Client: The target is a DUF1289 domain-containing protein from an Armatimonadota bacterium.

Target sequence: MRRFNSEGIDRRDLVMVLQTPALVRKATVANRCLICCSYGVNAAGLCEGCSANLTEQEYRAALPWIEGTRT

Starting nanobody: EVQLVESGGGLVQPGGSLRLSCAASGFLSPFSRMSWVRQAPGKGLEWVSYIIWLGSSTNYADSVKGRFTISRDNSKNTLYLQMNSLRAEDTASYYCARRAYGRPEFDVWGQGTLVTVSS

Here is the predicted structure of the unmutated complex.
């Protein structure tokens, strides 16, 4: 329990983060994934692996960034 | 790349207080789990506390709950551990460490700061 209690991140917050331009821009400027910090991200601030695993709601939140309708 | 540098350790009497700082350089994802982990002399690593960098969640080991408070200052890119009511058994090197979301291991560690609680 105590040594590696790594449960606690709640991906439910990802939709909110994707709707927060300052956070997305910080990730894209750094070229680091909003979720896993891996190098190399798309316009929504997500790496290829994390983008492939989005829920429908998360994908809908990311899409404006990907399609360029939000900058 | 992220680097973590701890400071604020020192010698303090039982019942005293200290605040540790961990300055991060580089990008911290809002979903990064930032942790304090300690190692008493000659002993293994013991997890102390974590905060999700977004600020949404904190948690503490039972041994420090009610006495230690983890916090962060996003504008300074800095993690804190406020330690109150210190006891001899809190003597340890204290490390800050990052775990990226979805990863099983800490991937970035600071060098540590020594806290000695002694009469």
């Amino acid at each position: 329990m105590r040594r590696f209690n790594s449960e606690g991140i709640d991906r439910r917050d990802l939709v909110m983060v994707l709707q927060t331009p300052a956070l997305v821009r910080k990730a894209t400027v750094a070229n680091r994934c909003l979720i896993c910090c891996s190098y190399g991200v798309n316009a929504a601030g997500l790496c290829e692996g994390c983008s492939a695993n989005l829920t429908e709601q998360e994908y809908r939140a990311a899409l404006p960034w990907i399609e360029g309708t939000r900058t | 790349e992220v680097q973590l540098v701890e400071s604020g350790g020192g010698l303090v009497q039982p019942g005293g207080s200290l605040r540790l700082s961990c300055a991060a350089s580089g990008f911290l994802s809002p979903f990064s789990r930032m942790s304090w982990v300690r190692q008493a002399p000659g002993k293994g690593l013991e997890w102390v506390s974590y905060i999700i960098w977004l600020g949404s969640s904190t948690n503490y080991a039972d041994s420090v709950k009610g006495r230690f408070t983890i916090s962060r200052d996003n504008s300074k890119n800095t993690l804190y551990l406020q330690m109150n009511s210190l006891r001899a058994e809190d003597t340890a090197s204290y490390y800050c460490a990052r775990r990226a979301y979805g990863r099983p291991e800490f991937d970035v560690w600071g060098q540590g700061t020594l806290v000695t609680v002694s009469s």

Consultant: Every structure and every change in binding here comes from prediction, not measurement.

Client: What does Tyr50→Ser/Leu54→His do in the nanobody's CDR2?

Consultant: It ranks lower than the start, which remains the baseline. Leu54 rests against target Asp13, Met16 and Val17, while Tyr50 grazes target Asn5 and Glu7. Polar histidine may suit the greasy Met16 and Val17 less well, but the mutant has no reliable pose and either mutation could be responsible.

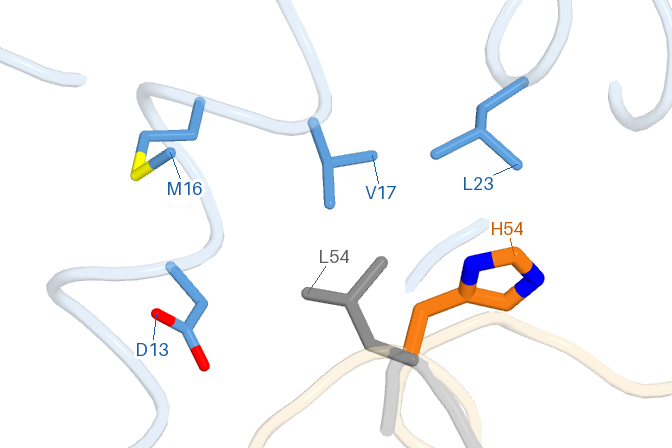
Leu54→His beside Asp13, Met16 and Val17, with the old side chain gray, the new one orange and target residues blue. Only one of the repeated predictions is pictured each time, with dashes for its possible hydrogen bonds; the description keeps to bonds found in a majority of the models.

Client: And Phe27→Leu/Ser32→Gln, in CDR1?

Consultant: That is a poorer predicted binder, and its placement is uncertain. Phe27 covers target Lys26, Ala27, Ala30 and Arg32, whereas Ser32 just brushes target Ile9 and Cys37. Leucine may cover less surface, or glutamine may crowd the interface.

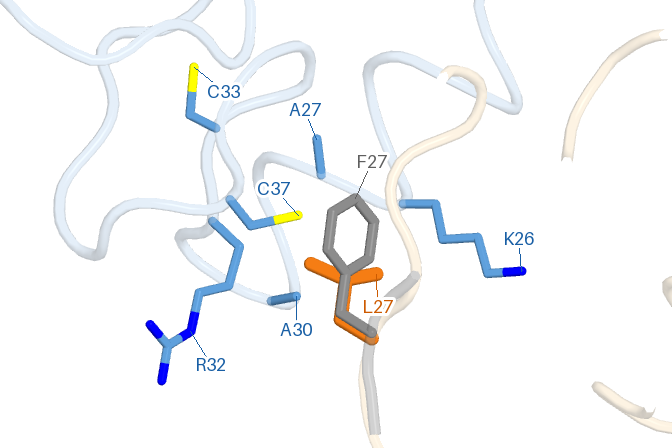
Phe27→Leu, overlaid on the earlier pose, near target Lys26, Ala27, Ala30 and Arg32.

Client: What about Ser29→Tyr in the same loop?

Consultant: The mutation is predicted to be damaging. Ser29 hydrogen-bonds to the backbone of target Leu34. No dependable pose emerges, but tyrosine's hydroxyl probably reaches too far to replace that bond.

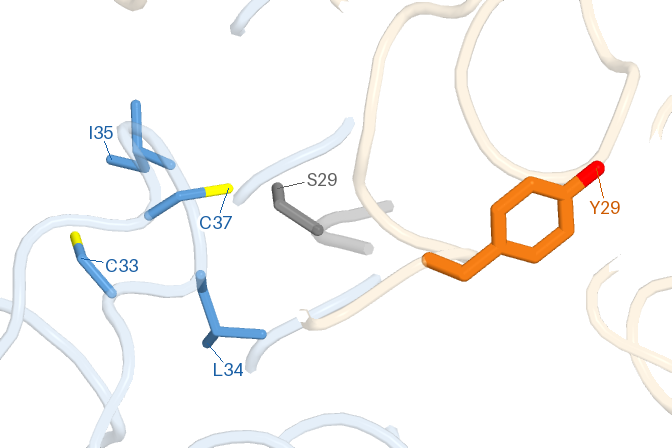
Ser29→Tyr, overlaid on the earlier pose, near target Leu34 and Ile35.

Client: And its neighbour, Pro30→Val?

Consultant: It is less likely to bind, by the model. Pro30 lies against target Leu34. Valine is also nonpolar, so the loop may miss proline's rigidity, though the mutant's position is too uncertain to tell.

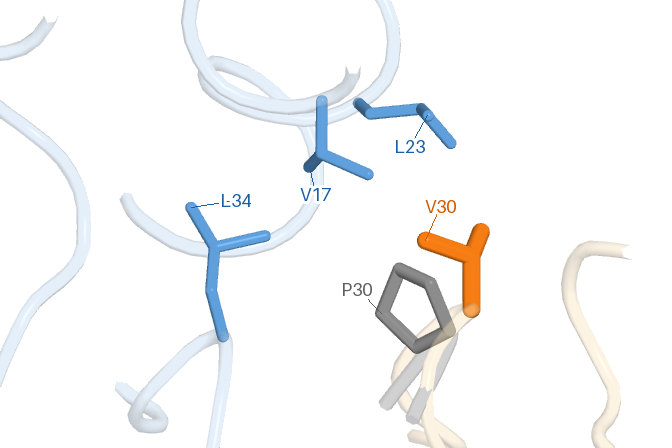
Pro30→Val, overlaid on the earlier pose, near target Val17, Leu23 and Leu34.

Client: How does Tyr50→Leu/Ile52→Asp fare in CDR2?

Consultant: It ranks lower, with no trustworthy pose. Ile52 meets target Ile9, a hydrophobic partner ill suited to charged aspartate. Losing Tyr50's light contacts could also contribute.

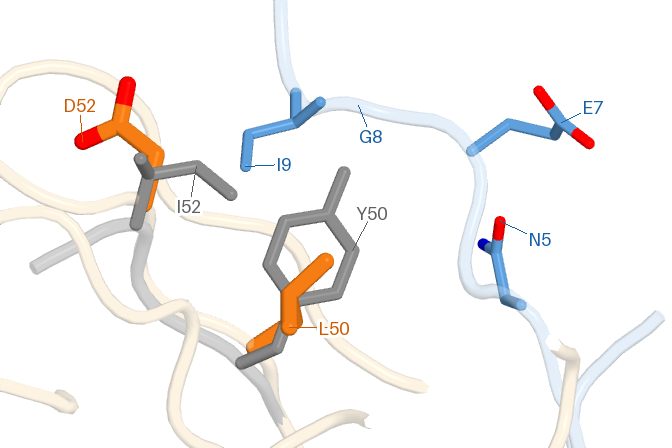
Tyr50→Leu/Ile52→Asp, overlaid on the earlier pose, near target Asn5, Glu7 and Ile9.

Client: What of Ser56→Thr/Ala100→Leu, in CDR2 and CDR3?

Consultant: The modelled interface improves, and this becomes the baseline. Ala100 hardly reaches target Cys36, but the longer Leu100 settles against Cys37. Thr56 keeps serine's light touch on target Asp13 and also skims Met16. Elsewhere, binder Phe27 gains target Cys37, and framework Asn74 hydrogen-bonds to target Lys26. Fuller nonpolar packing around Cys37 plausibly helps, although neither mutation is tested alone.

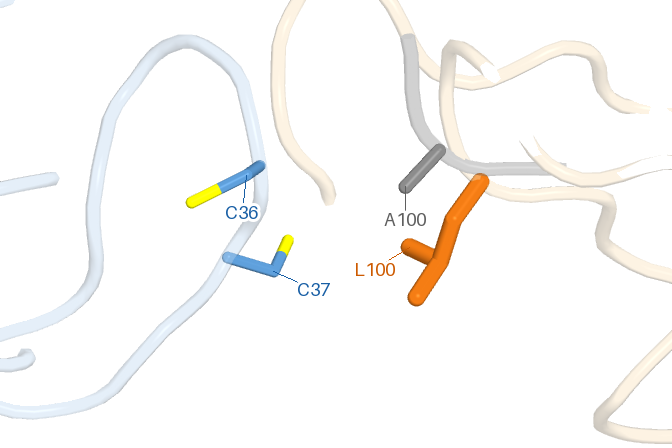
Ala100→Leu beside target Cys36 and Cys37.

Client: And Ser57→Thr, in CDR2?

Consultant: It is predicted to be tolerated, ranking about level, so the baseline keeps serine. Ser57 has no lasting target contact, and threonine's extra methyl brings only a faint touch on target Gly8.

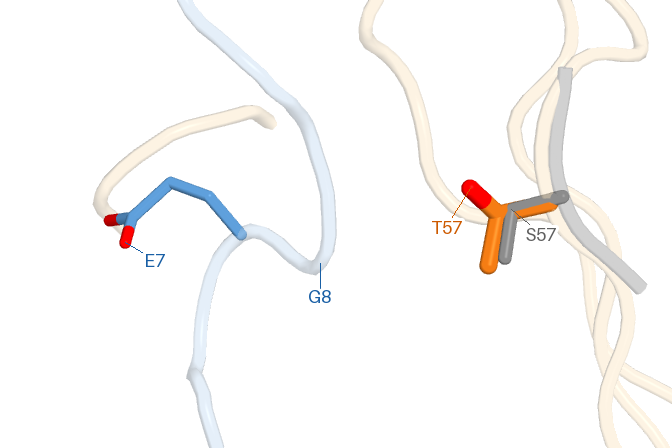
Ser57→Thr beside target Glu7 and Gly8.

Client: What happens with Ser29→Trp/Pro30→Leu, in CDR1?

Consultant: This is a far poorer predicted binder, and it cannot be placed reliably. Ser29 bonds to the target's Leu34 backbone, and Pro30 now sits against target Val17 and Leu34. As with the single mutations here, the loop seems to need a small hydrogen-bonding residue beside a rigid one.

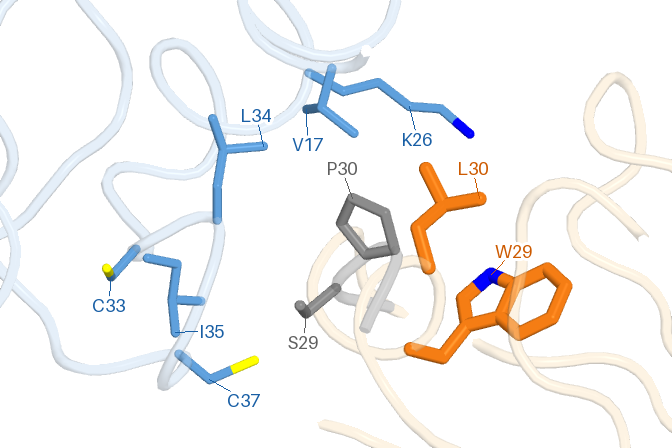
Ser29→Trp/Pro30→Leu, overlaid on the earlier pose, near target Val17, Leu34 and Ile35.

Client: And Tyr101→Phe/Phe106→Leu, in CDR3?

Consultant: The pair is predicted to be advantageous, and both join the baseline. Tyr101 contacts target Ile9 and Ile35; Phe101 keeps those and adds Arg3, Phe4 and Glu7. Binder Phe31 also gains target Phe4, and the backbone of binder Gly102 hydrogen-bonds to Glu7. Shedding the hydroxyl may let the ring nestle closer. Neither residue at 106 holds a steady contact in this comparison, though an indirect effect remains possible.

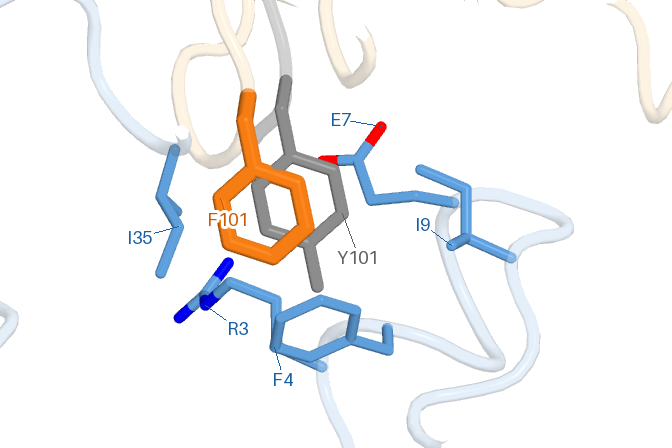
Tyr101→Phe among target Arg3, Phe4, Glu7, Ile9 and Ile35.

Client: What does Arg99→Lys do in that loop?

Consultant: It ranks higher and is carried forward. Both residues form a salt bridge with target Glu7, and binder Phe31 loses its contact with target Phe4, so the contacts don't explain the gain. The shorter lysine may simply fit more comfortably.

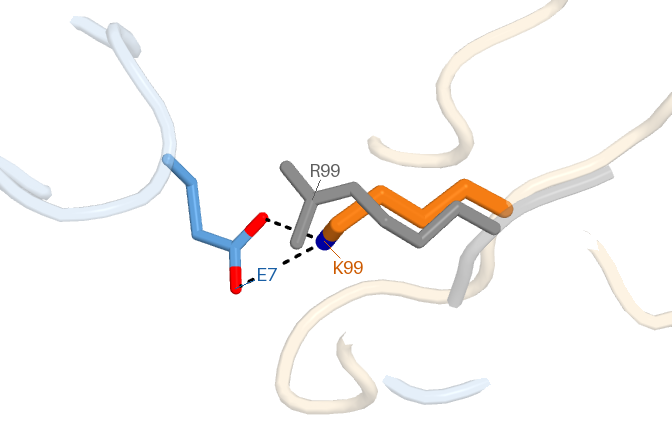
Arg99→Lys beside target Glu7.

Client: How about Phe31→Met, in CDR1?

Consultant: By the model, it is much less likely to bind. Phe31 occupies a largely hydrophobic patch formed by target Ile9, Asp13, Leu14, Val17 and Ile35. The mutant has no convincing pose; flexible methionine probably cannot fill that space as a broad, rigid ring does.

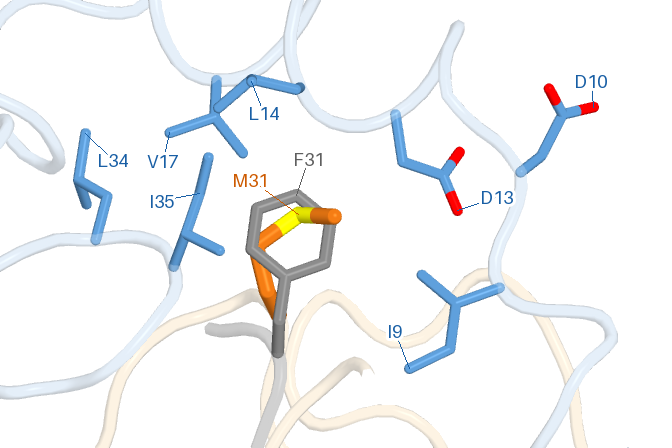
Phe31→Met among target Ile9, Asp13, Leu14, Val17 and Ile35.

Client: And Arg103→Ser, in CDR3?

Consultant: It ranks far lower. Arginine and serine alike only graze target Glu7, while binder Thr56 loses a hydrogen bond it makes to target Asp13 in the current baseline. Local contacts don't account for so large a drop. Arginine's charge near Glu7, or its influence on loop shape, might matter.

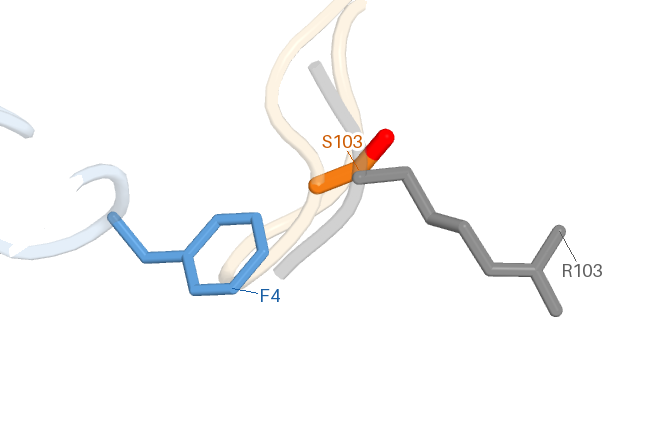
Arg103→Ser shown with target Phe4.

Client: What about Arg33→Lys/Lys99→Asn, across CDR1 and CDR3?

Consultant: The modelled interface deteriorates sharply. In the baseline, Arg33 hydrogen-bonds to the backbone of target Glu7 while Lys99 pairs with its charge. Afterwards, Lys33 leans on target Asn5 and neutral Asn99 scarcely reaches target Ser6. The binder shifts: its Leu100 gains target Cys36, but Ser29 and Phe31 lose their holds on target Ile35, and Phe101 leaves target Phe4. Releasing Glu7 is a likely cause, though each mutation's share is unknown.

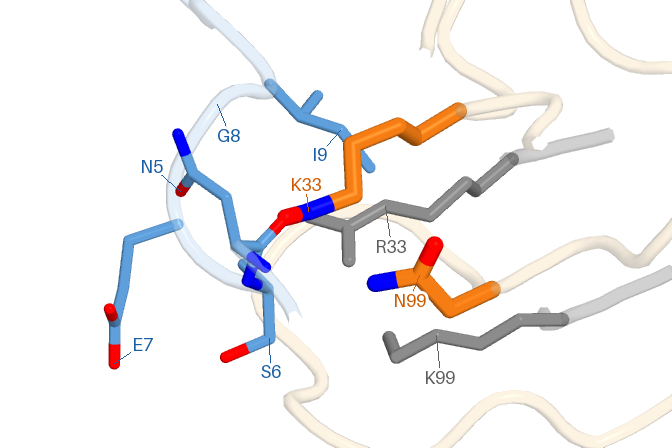
Arg33→Lys/Lys99→Asn near target Asn5, Ser6 and Glu7.

Client: And Phe31→Leu/Phe101→Leu, in those same loops?

Consultant: That gives a much poorer predicted binder. Leu31 keeps target Asp13, Leu14 and Val17 and adds Leu34, but loses Ile9 and Ile35. Leu101 retains only a glancing contact with Ile35. The pose moves, bringing binder Pro30, Trp47 and Leu100 against target Leu23, Phe4 and Cys36, respectively. It also breaks Lys99's salt bridge and the hydrogen bonds from Ser29 to target Ile35 and Thr56 to target Asp13. The two rings together appear to seat the binder so that those polar contacts line up.

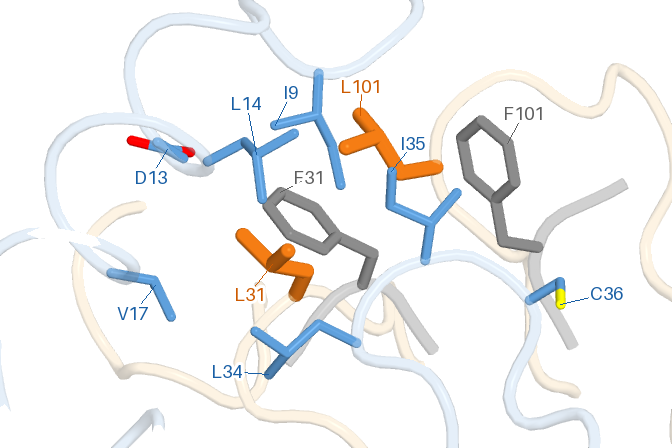
Phe31→Leu/Phe101→Leu among target Ile9, Leu14, Val17, Leu34 and Ile35.

Client: How does Leu100→Arg fare in CDR3?

Consultant: It is predicted to be severely damaging. Both side chains lie against target Cys37, so the contacts offer no explanation. Partly burying a charge where leucine sits may be costly.

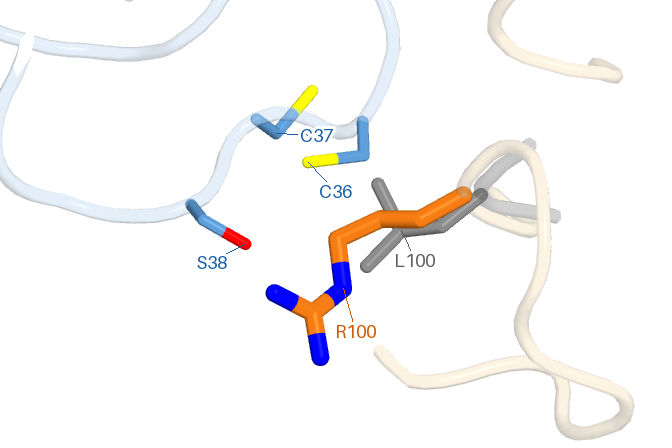
Leu100→Arg beside target Cys36, Cys37 and Ser38.

Client: And Phe27→Leu by itself, in CDR1?

Consultant: It ranks far below the baseline and has no well-defined pose. Phe27 spans target Lys26, Ala27, Ala30, Arg32 and Cys37. With Ser32 unchanged, the loss belongs to this mutation alone. A flat ring probably covers the small alanines and the long lysine and arginine stems better than branched leucine can.

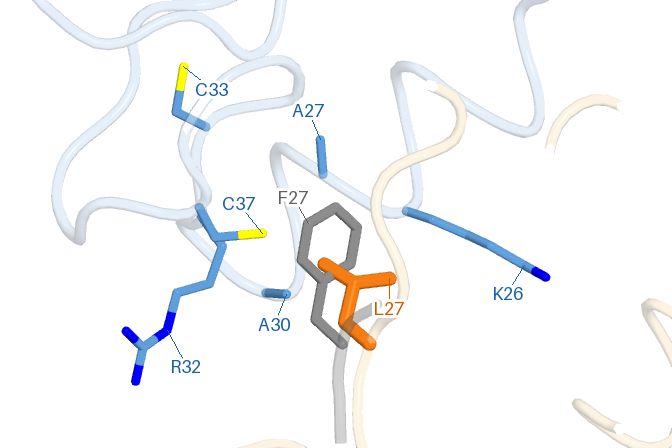
Phe27→Leu among target Lys26, Ala27, Ala30, Arg32 and Cys37.

Client: Which design is best overall?

Consultant: The one carrying Ser56→Thr/Arg99→Lys/Ala100→Leu/Tyr101→Phe/Phe106→Leu. It is a far better predicted binder than the start, and its interface is modelled with confidence.

Final sequence: EVQLVESGGGLVQPGGSLRLSCAASGFLSPFSRMSWVRQAPGKGLEWVSYIIWLGTSTNYADSVKGRFTISRDNSKNTLYLQMNSLRAEDTASYYCARKLFGRPELDVWGQGTLVTVSS

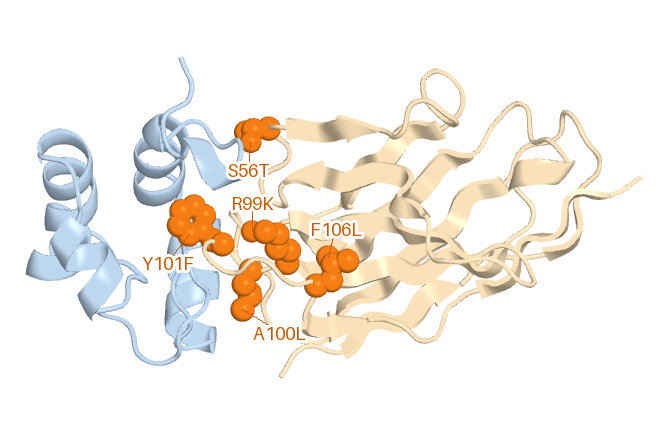
The final complex, with the target pale blue, the binder pale orange and side chains that differ from the start as orange spheres.

Client: So what does this target want from a binder?

Consultant: The predictions favor phenylalanine at binder positions 27, 31 and 101. The first covers the target surface around Ala27 and Ala30, and the other two share target Ile9 and Ile35. Nonpolar support comes from Leu100 on target Cys37 and apparently from Ile52 and Leu54, though those two change only in paired mutations.

For polar contacts, they favor Lys99 and Arg33 holding target Glu7, and a small Ser29, beside rigid Pro30, bonding to the target backbone at Leu34 and Ile35. Binder Thr56, Asn74 and Gly102 add hydrogen bonds, and Arg103 is worth keeping despite its slight contact.

They disfavor replacing the rings with aliphatic side chains, adding bulk at 29 or 30, putting arginine at 100 or probably aspartate at 52, and loosening the grip on Glu7.